# Substitutions in an antibody Fv against a Psychrobacter PepSY domain-containing protein

Target sequence: MLNPRNNKRYKNDDIEDSIKRDSRYPAIKQRAVNKVRSMGYRVEDIEFEEKNGRGVFEIEAKRGSQEYEILLGYPNLNVIKIEKD

Starting Fv, numbered sequentially along each chain: VH: EVQLVESGGGLVQPGGSLRLSCVASGLTSNDYTMSWVRQAPGKGLEWVSAILIEFGDTYYSDSVKGRFTISRDSSMNTLYLQMDSLRVEDTAVYFCARLPPIFIPSSSDDEDEESYWGQGTLVTVSS VL: QSVVTQPPSVSAAPGQKVTISCSGGSFGDDDDEVSWYQQLPGTAPKLLIYDNNQRASGIPDRFSGSKSGTSATLDITGLQTGDEADYYCGTDEEGTLGEVFGGGTKLTVL

This is the structural model for those sequences.
């Protein structure tokens, strides 16, 4: 049996927290909101999550009375998903 | 006063290419989508393509995907539609348009209650 | 893949009311928002109604929109000869910034 170093490297587990502490994060978050608004939605909520080692904005949005979930990648704001709720 | 002016239409053979331009003036921001909508002679409206002016994301109808390319210049005042591999069924008047945002802020009552359309430019694809 | 259906034509006399229907596509099963456009002969379309029932700027209140269940309607009252035009409904194409238009309705004022 190899003597594994700690099975878990806590530095890697903190990807979400590291991104949120980046000095660019507040501006990129605001650009995410602006992008969704430019698509014609009203932004109701925005959360930042980590998925598969990548940062993602999860955005609850409305257009008229219809609710949507929109996922944007961090930091490039590529559209991952637009889905009706 | 918002004005959209299309140009670049003409007669082209099947398999040919054509580039349409739309010059926008009077718009106060870049936070909207711009679209191309076409209308075949005697037919209804068909959405063709859209772009987020500020962000550059592009969208296409299935009928033109892979053949048409929407873009804008660095000033964001001119919208383009590059049309390649043209077919007879692409014959239409092509409009550029800024369609209204569906979302309306509760206290806003300005230009997002309007659509803006150009006069259209005719593309004829014929042997 | 949405198909949006409108009657091909409607007619009524000046001063009368006409109703133009729009149905099908994704808006028939949920809360999708419907827009209405007027296209006078030889001109570009003009927005009449957005968000199902909101009049665009400068549109008189004799134009009204509504949506119920699987269909939307545009009502035009007090018909005038200048209302003679093609009318299109439109709704969002899911997953894009595109719009799906109905086939259009020609209004004749007799």
């Amino acid at each position: 049996m190899l003597n594994p170093r700690n099975n878990k490297r806590y530095k890697n587990d903190d990807i979400e927290d590291s991104i949120k502490r980046d000095s660019r994060y507040p501006a990129i978050k605001q650009r995410a909101v602006n992008k969704v608004r430019s698509m014609g939605y009203r932004v109701e909520d925005i959360e930042f999550e980590e998925k598969n080692g990548r940062g993602v904005f999860e955005i609850e949005a409305k257009r008229g009375s219809q609710e949507y979930e929109i996922l944007l990648g961090y930091p490039n704001l590529n559209v991952i998903k637009i889905e009706k709720d | 006063e918002v004005q959209l002016v299309e140009s670049g239409g003409g007669l082209v053979q099947p398999g040919g290419s054509l580039r349409l331009s739309c010059v926008a003036s009077g718009l106060t921001s870049n936070d909207y989508t711009m679209s191309w909508v076409r209308q075949a002679p005697g037919k209804g409206l068909e959405w063709v393509s859209a772009i987020l002016i500020e962000f550059g994301d592009t969208y296409y109808s299935d009928s033109v995907k892979g053949r048409f390319t929407i873009s804008r210049d660095s000033s964001m005042n001119t919208l383009y539609l590059q049309m390649d591999s043209l077919r007879v069924e692409d014959t239409a008047v092509y409009f550029c348009a800024r369609l209204p945002p569906i979302f309306i802020p509760s206290s806003s009552d300005d230009e997002d209650e309007e659509s803006y359309w150009g006069q259209g430019t005719l593309v004829t694809v014929s042997s | 893949q949405s198909v949006v259906t409108q009657p091909p034509s409607v007619s009524a006399a000046p001063g009368q009311k006409v109703t133009i229907s729009c149905s099908g596509g994704s808006f028939g099963d949920d809360d999708d928002e419907v827009s209405w456009y007027q296209q006078l002969p030889g001109t570009a379309p003009k927005l009449l109604i957005y968000d199902n029932n909101q009049r665009a700027s400068g549109i008189p209140d004799r134009f009204s929109g509504s949506k119920s269940g699987t269909s939307a309607t545009l009502d035009i009252t007090g018909l005038q000869t200048g209302d003679e035009a093609d009318y299109y409904c439109g709704t969002d194409e899911e997953g894009t910034l595109g719009e799906v238009f109905g086939g259009g309705t020609k209004l004749t004022v007799l």

All structures and binding outcomes here were computed, and none was measured.

## Light-chain Glu33→Asn

Glu33, in CDR-L1, hydrogen-bonded to target Ser65. Replacing it boosted predicted binding, and Asn33 was carried forward. The asparagine only grazed target Arg63 and Gly64, while light-chain Asp51 gained a hydrogen bond to Ser65. A shorter, neutral residue may have relieved repulsion among the binder's many nearby acids.

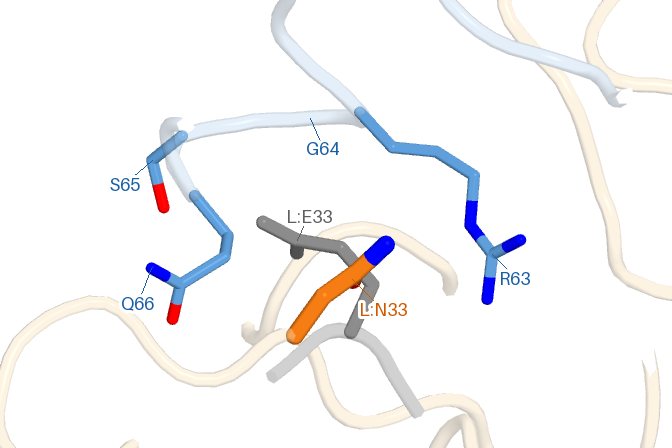
Light-chain Glu33→Asn beside target Arg63, Gly64, Ser65 and Gln66, with the old side chain gray, the new one orange and the target blue. These views use one predicted model apiece and draw its polar contacts as dashes; the text counts only contacts that most of the models share.

## Light-chain Asp92→Leu + Leu97→Asn

In CDR-L3, Asp92 formed a salt bridge with target Arg63 and a hydrogen bond with Tyr68, while Leu97 lay against target Met39. The variant was expected to fall short of the best design so far and was set aside. Both new residues kept some packing, but leucine could make neither polar bond. The binder shifted, and light-chain Asp32 lost its salt bridge to target Lys84. Either substitution could have been responsible.

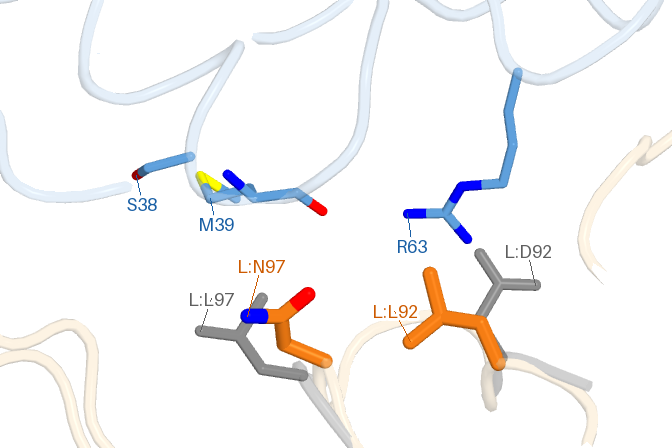
Light-chain Asp92→Leu + Leu97→Asn near target Ser38, Met39 and Arg63, with the earlier binder superimposed on the new pose.

## Light-chain Asn33→Glu + Asp92→Gln

Asn33 lightly touched target Arg63 and Gly64, and Asp92 bonded to Arg63 and Tyr68. Predicted binding was impaired, so neither substitution was kept. Gln92 hydrogen-bonded to Arg63 but lacked the charge for a salt bridge. Glu33 packed against Arg63 and Gly64, and light-chain Asp51 lost its bond to target Ser65. Restoring the less favored glutamate probably explained part of the decline.

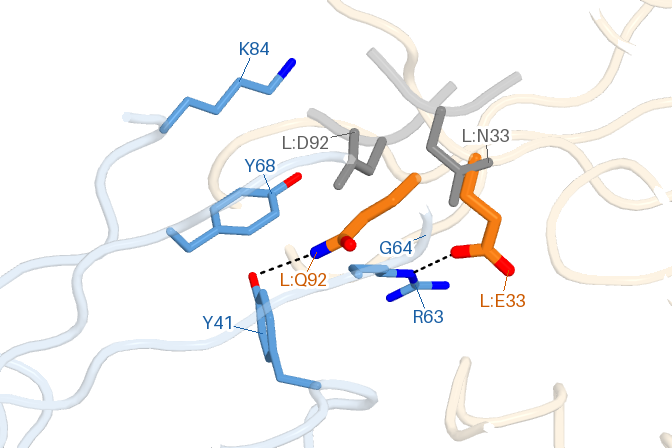
Light-chain Asn33→Glu + Asp92→Gln near target Arg63, Gly64, Tyr68 and Lys84.

## Heavy-chain Ile102→Pro + light-chain Glu94→Asp + Leu97→Ile

Ile102, in CDR-H3, brushed target Gly40. In CDR-L3, Glu94 lay against target Glu83 and Lys84, hydrogen-bonding to the lysine's backbone, and Leu97 met Met39. The variant was modelled as a weaker binder and discarded. Pro102 packed against Gly40 and Arg63, and Ile97 still met Met39. The shorter Asp94 traded the backbone bond for a salt bridge to Lys84, but light-chain Asp32 lost its own, so the new ion pair may have added little.

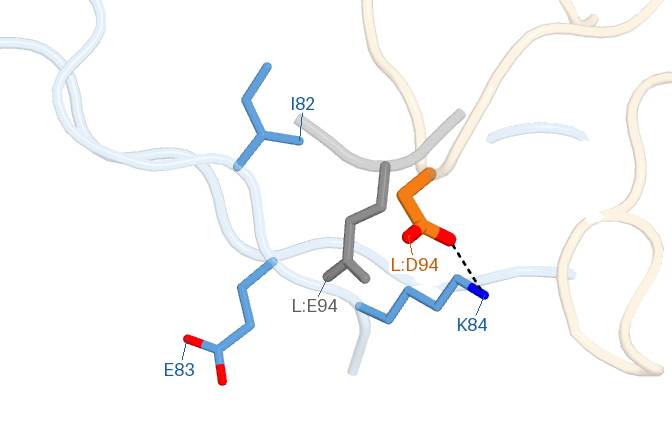
Light-chain Glu94→Asp beside target Ile82, Glu83 and Lys84.

## Heavy-chain Tyr32→Trp + Leu52→Phe + Tyr59→Asn

Leu52, in CDR-H2, rested on target Lys35 and Met39. Tyr32 skimmed target Ser38, and Tyr59 skimmed Met39 and Val79. Predicted affinity was far lower than for the best design so far, which was retained. No reliable complex emerged. Larger rings may have crowded the target helix, but no single substitution could be blamed.

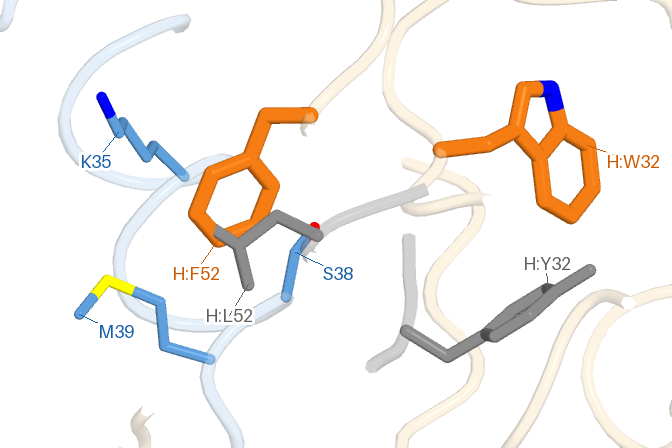
Heavy-chain Tyr32→Trp + Leu52→Phe near target Lys35, Ser38 and Met39.

## Heavy-chain Phe55→Leu + Pro100→Asp + light-chain Leu97→Val

Phe55, in CDR-H2, covered target helix residues Arg31, Asn34, Lys35 and Ser38. Pro100 grazed target Arg63, and Leu97 contacted Met39. Together the substitutions sharply reduced predicted binding and were dropped. The binder could not be placed with confidence. Smaller side chains at 55 and 97 plausibly covered less of the helix, although the new charge at 100 may also have mattered.

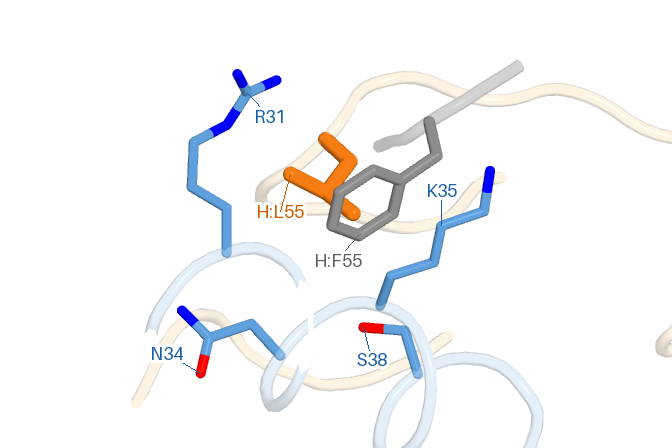
Heavy-chain Phe55→Leu beside target Arg31, Asn34, Lys35 and Ser38.

## Heavy-chain Phe103→Tyr

Phe103, in CDR-H3, leaned on target Arg63. The variant was expected to roughly equal the best design so far, so phenylalanine stayed. Tyr103 made only glancing contact with target Arg42, suggesting that the ring's contact with Arg63 was dispensable.

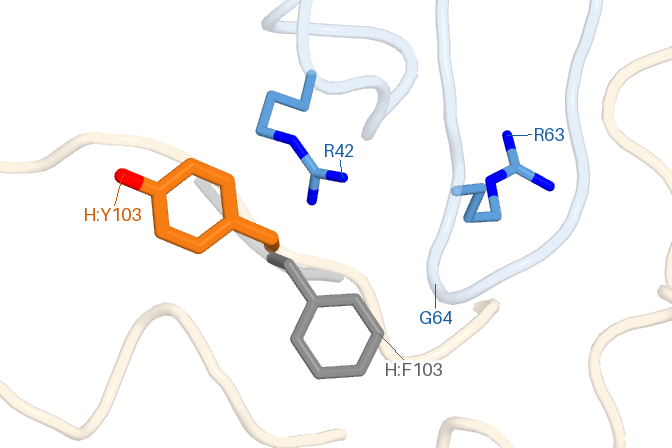
Heavy-chain Phe103→Tyr near target Arg42, Arg63 and Gly64.

## Heavy-chain Phe55→Glu + light-chain Asp31→Tyr

Phe55 spanned the target helix from Arg31 to Ser38, while Asp31, in CDR-L1, just reached target Ser65 and Gln66. Modelled binding was severely impaired, and the pair was rejected. No dependable pose was found. Although glutamate might seem suited to target Arg31 and Lys35, their long nonpolar stems may favor a flat ring. Tyr31 could also have contributed to the loss.

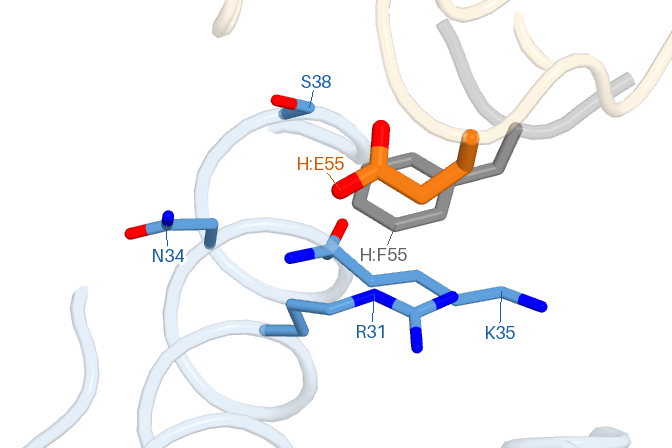
Heavy-chain Phe55→Glu beside target Arg31, Asn34, Lys35 and Ser38.

## Light-chain Glu94→Phe + Leu97→Pro

Glu94 hydrogen-bonded to the backbone of target Lys84, and Leu97 packed against Met39. The variant was predicted to be the weaker binder and was not kept. The pose moved, Phe94 only brushed target Tyr41, Tyr68 and Lys84, and Pro97 had no lasting contact. CDR-L3 had apparently surrendered two footholds.

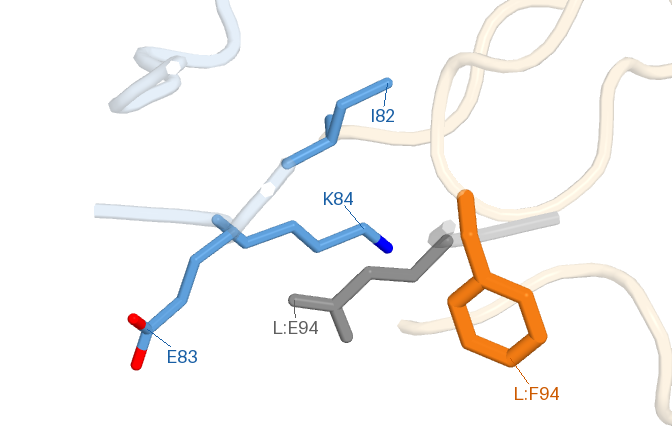
Light-chain Glu94→Phe beside target Ile82, Glu83 and Lys84.

## Heavy-chain Phe55→Tyr + Pro100→Gln + Phe103→Tyr

Phe55 lay along the target helix. In CDR-H3, Pro100 grazed target Arg63 and Phe103 packed against it. Computed affinity was higher, and all three substitutions were carried forward. Tyr55 kept a ring against target Arg31 and Lys35 and added a hydrogen bond to the Lys35 backbone. Tyr103 settled on target Arg42, while Gln100 made no persistent contact. Light-chain Asp51 switched its hydrogen bonding from target Ser65 to the Gly64 backbone. Since Tyr103 alone had been neutral, Tyr55 was a plausible source of the gain, though it was not tested separately.

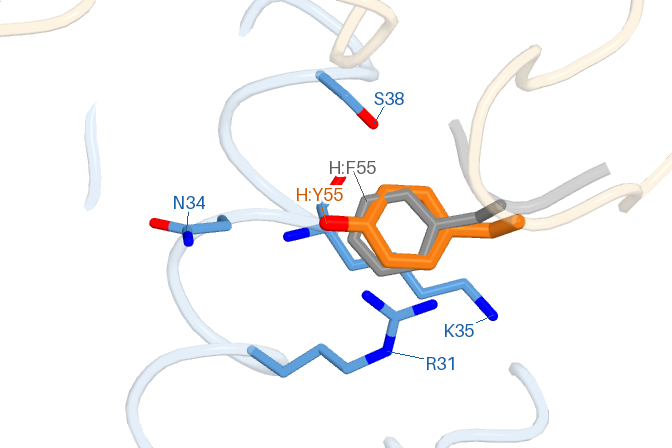
Heavy-chain Phe55→Tyr beside target Arg31, Asn34, Lys35 and Ser38.

## Heavy-chain Leu52→Arg + light-chain Asp30→Glu

Leu52 sat against target Lys35 and Met39, whereas Asp30, in CDR-L1, had no stable contact. The pair reduced predicted binding and was discarded. The binder docked differently, with Arg52 hydrogen-bonding to the target Lys20 backbone and packing against Arg21, Asp22, Ser23 and Pro26. Glu30 remained unengaged. A long positive side chain probably fitted poorly beside Lys35 and the nonpolar Met39.

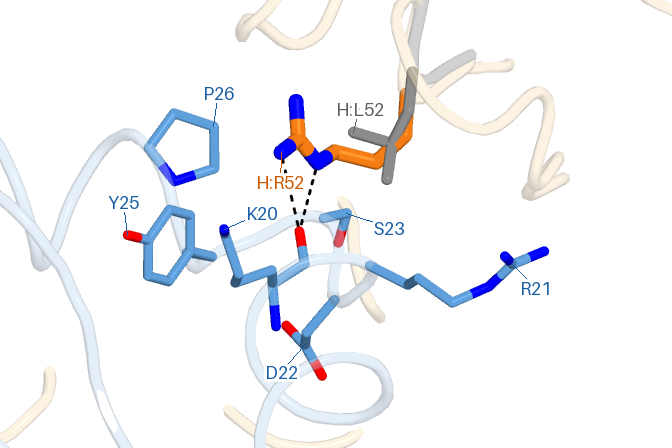
Heavy-chain Leu52→Arg near target Lys20, Arg21, Asp22, Ser23 and Pro26, with the earlier binder superimposed on the new pose.

## Light-chain Asp51→Tyr

Asp51, in CDR-L2, nestled against target Arg63 and Gly64 and hydrogen-bonded to the glycine's backbone. The variant was expected to fall far short of the best design so far, so aspartate stayed. No credible complex was obtained. This single substitution suggested that the site needs a small side chain, a negative charge or both.

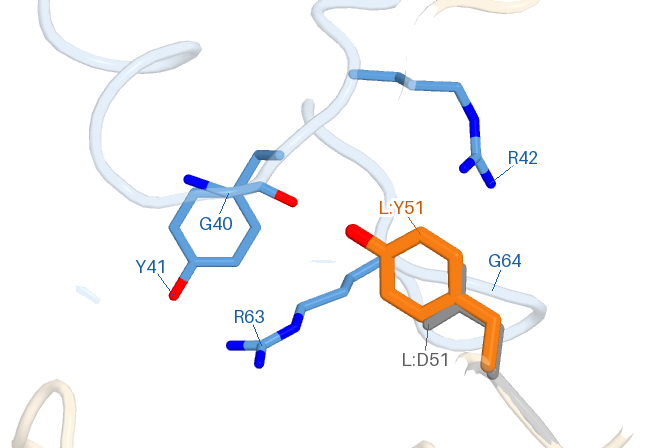
Light-chain Asp51→Tyr near target Arg42, Arg63 and Gly64, with the variant superimposed on the earlier pose.

## Heavy-chain Asp57→Pro + light-chain Gly95→Ser

Asp57, in CDR-H2, formed a salt bridge with target Lys35, and Gly95, in CDR-L3, lay just within reach of target Ile82. Predicted binding was greatly impaired, and the variant was set aside. Its placement was uncertain. Proline removed the charge that paired with Lys35, and either substitution could have distorted its loop.

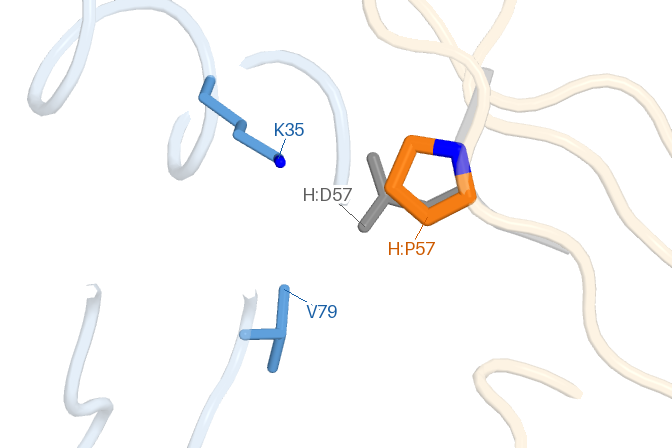
Heavy-chain Asp57→Pro near target Lys35 and Val79, with the variant superimposed on the earlier pose.

## Heavy-chain Asp57→Asn + Tyr59→Leu + light-chain Asp51→Lys

Asp57 paired with target Lys35, Tyr59 brushed Val79 and Ile82, and Asp51 adjoined Arg63 and Gly64. The variant was modelled as a much weaker binder and rejected. It yielded no trustworthy pose. Neutralizing one acid and reversing the charge of another probably spoiled the match to the target's basic residues, though the individual effects were unresolved.

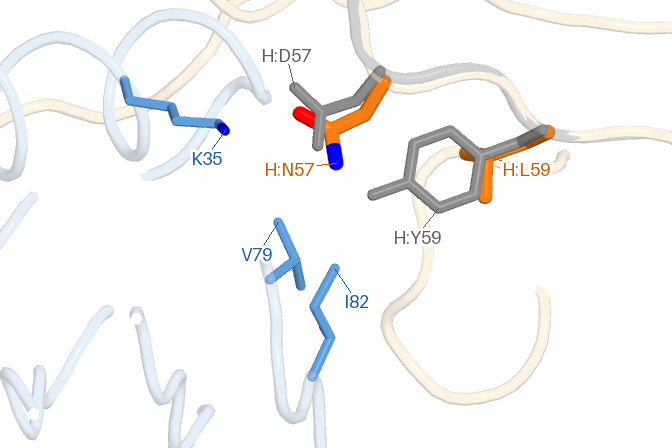
Heavy-chain Asp57→Asn + Tyr59→Leu near target Lys35, Val79 and Ile82, with the variant superimposed on the earlier pose.

## Heavy-chain Asp31→Leu + light-chain Asn33→Ile

Asp31, in CDR-H1, skimmed target Asn34 and Ser38. Asn33 packed against target Arg63 and hydrogen-bonded to its backbone. Predicted affinity was higher than for the best design so far, and both substitutions were kept. Leu31 packed against Asn34, and Ile33 against Arg63 and Gln66. Light-chain Asp51 gained a salt bridge to Arg63, and heavy-chain Tyr55 a hydrogen bond to the target Arg31 backbone. Added packing and these new bonds may have outweighed the lost hydrogen bond, but the credit could not be divided between the substitutions.

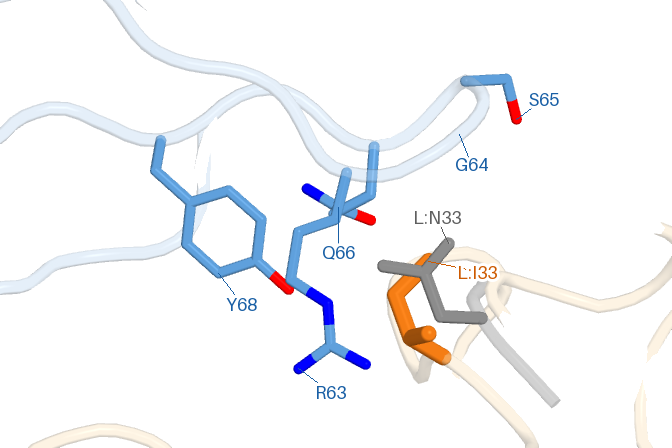
Light-chain Asn33→Ile beside target Arg63, Gly64, Ser65, Gln66 and Tyr68.

## The final design and the target's preferences

The best design overall was: VH: EVQLVESGGGLVQPGGSLRLSCVASGLTSNLYTMSWVRQAPGKGLEWVSAILIEYGDTYYSDSVKGRFTISRDSSMNTLYLQMDSLRVEDTAVYFCARLQPIYIPSSSDDEDEESYWGQGTLVTVSS VL: QSVVTQPPSVSAAPGQKVTISCSGGSFGDDDDIVSWYQQLPGTAPKLLIYDNNQRASGIPDRFSGSKSGTSATLDITGLQTGDEADYYCGTDEEGTLGEVFGGGTKLTVL

It carried heavy-chain Asp31→Leu + Phe55→Tyr + Pro100→Gln + Phe103→Tyr and light-chain Glu33→Ile. Its interface was modelled with confidence, and it was predicted to bind far better than the starting Fv.

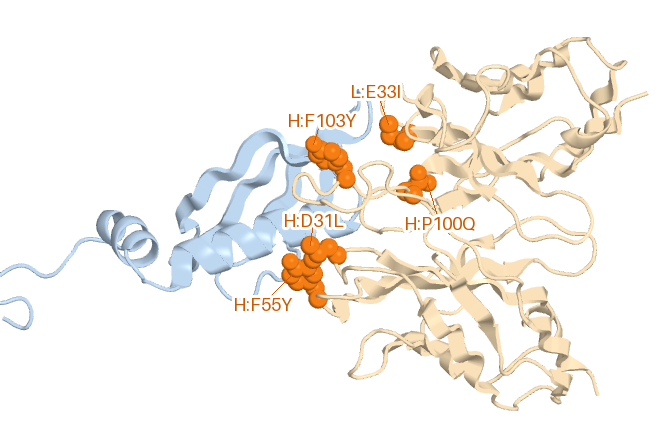
The final complex, with the target pale blue, the binder pale orange and the side chains that differ from the start as orange spheres.

Along the target helix, the predictions favored an aromatic ring at heavy-chain 55, with tyrosine adding backbone hydrogen bonds. Heavy-chain Glu54 and Asp57 paired with target Arg31 and Lys35. Leucines at heavy-chain 52 and light-chain 97 covered target Met39, and another at heavy-chain 31 met Asn34. CDR-H3 added packing against target Arg37 and Arg42.

At the target's strands and adjoining loop, the predictions favored light-chain acids: Asp51 at Arg63 and Gly64, and Asp32, Asp92 and Glu94 around Lys84, with Asp92 also bonding to Tyr68. Light-chain 33 did better uncharged.

The predictions argued against removing these acids, losing the ring at heavy-chain 55, or placing bulky or positive residues at heavy-chain 52 or light-chain 51. Of these warnings, only the one against tyrosine at light-chain 51 rested on a single substitution; the rest were inferred from combinations.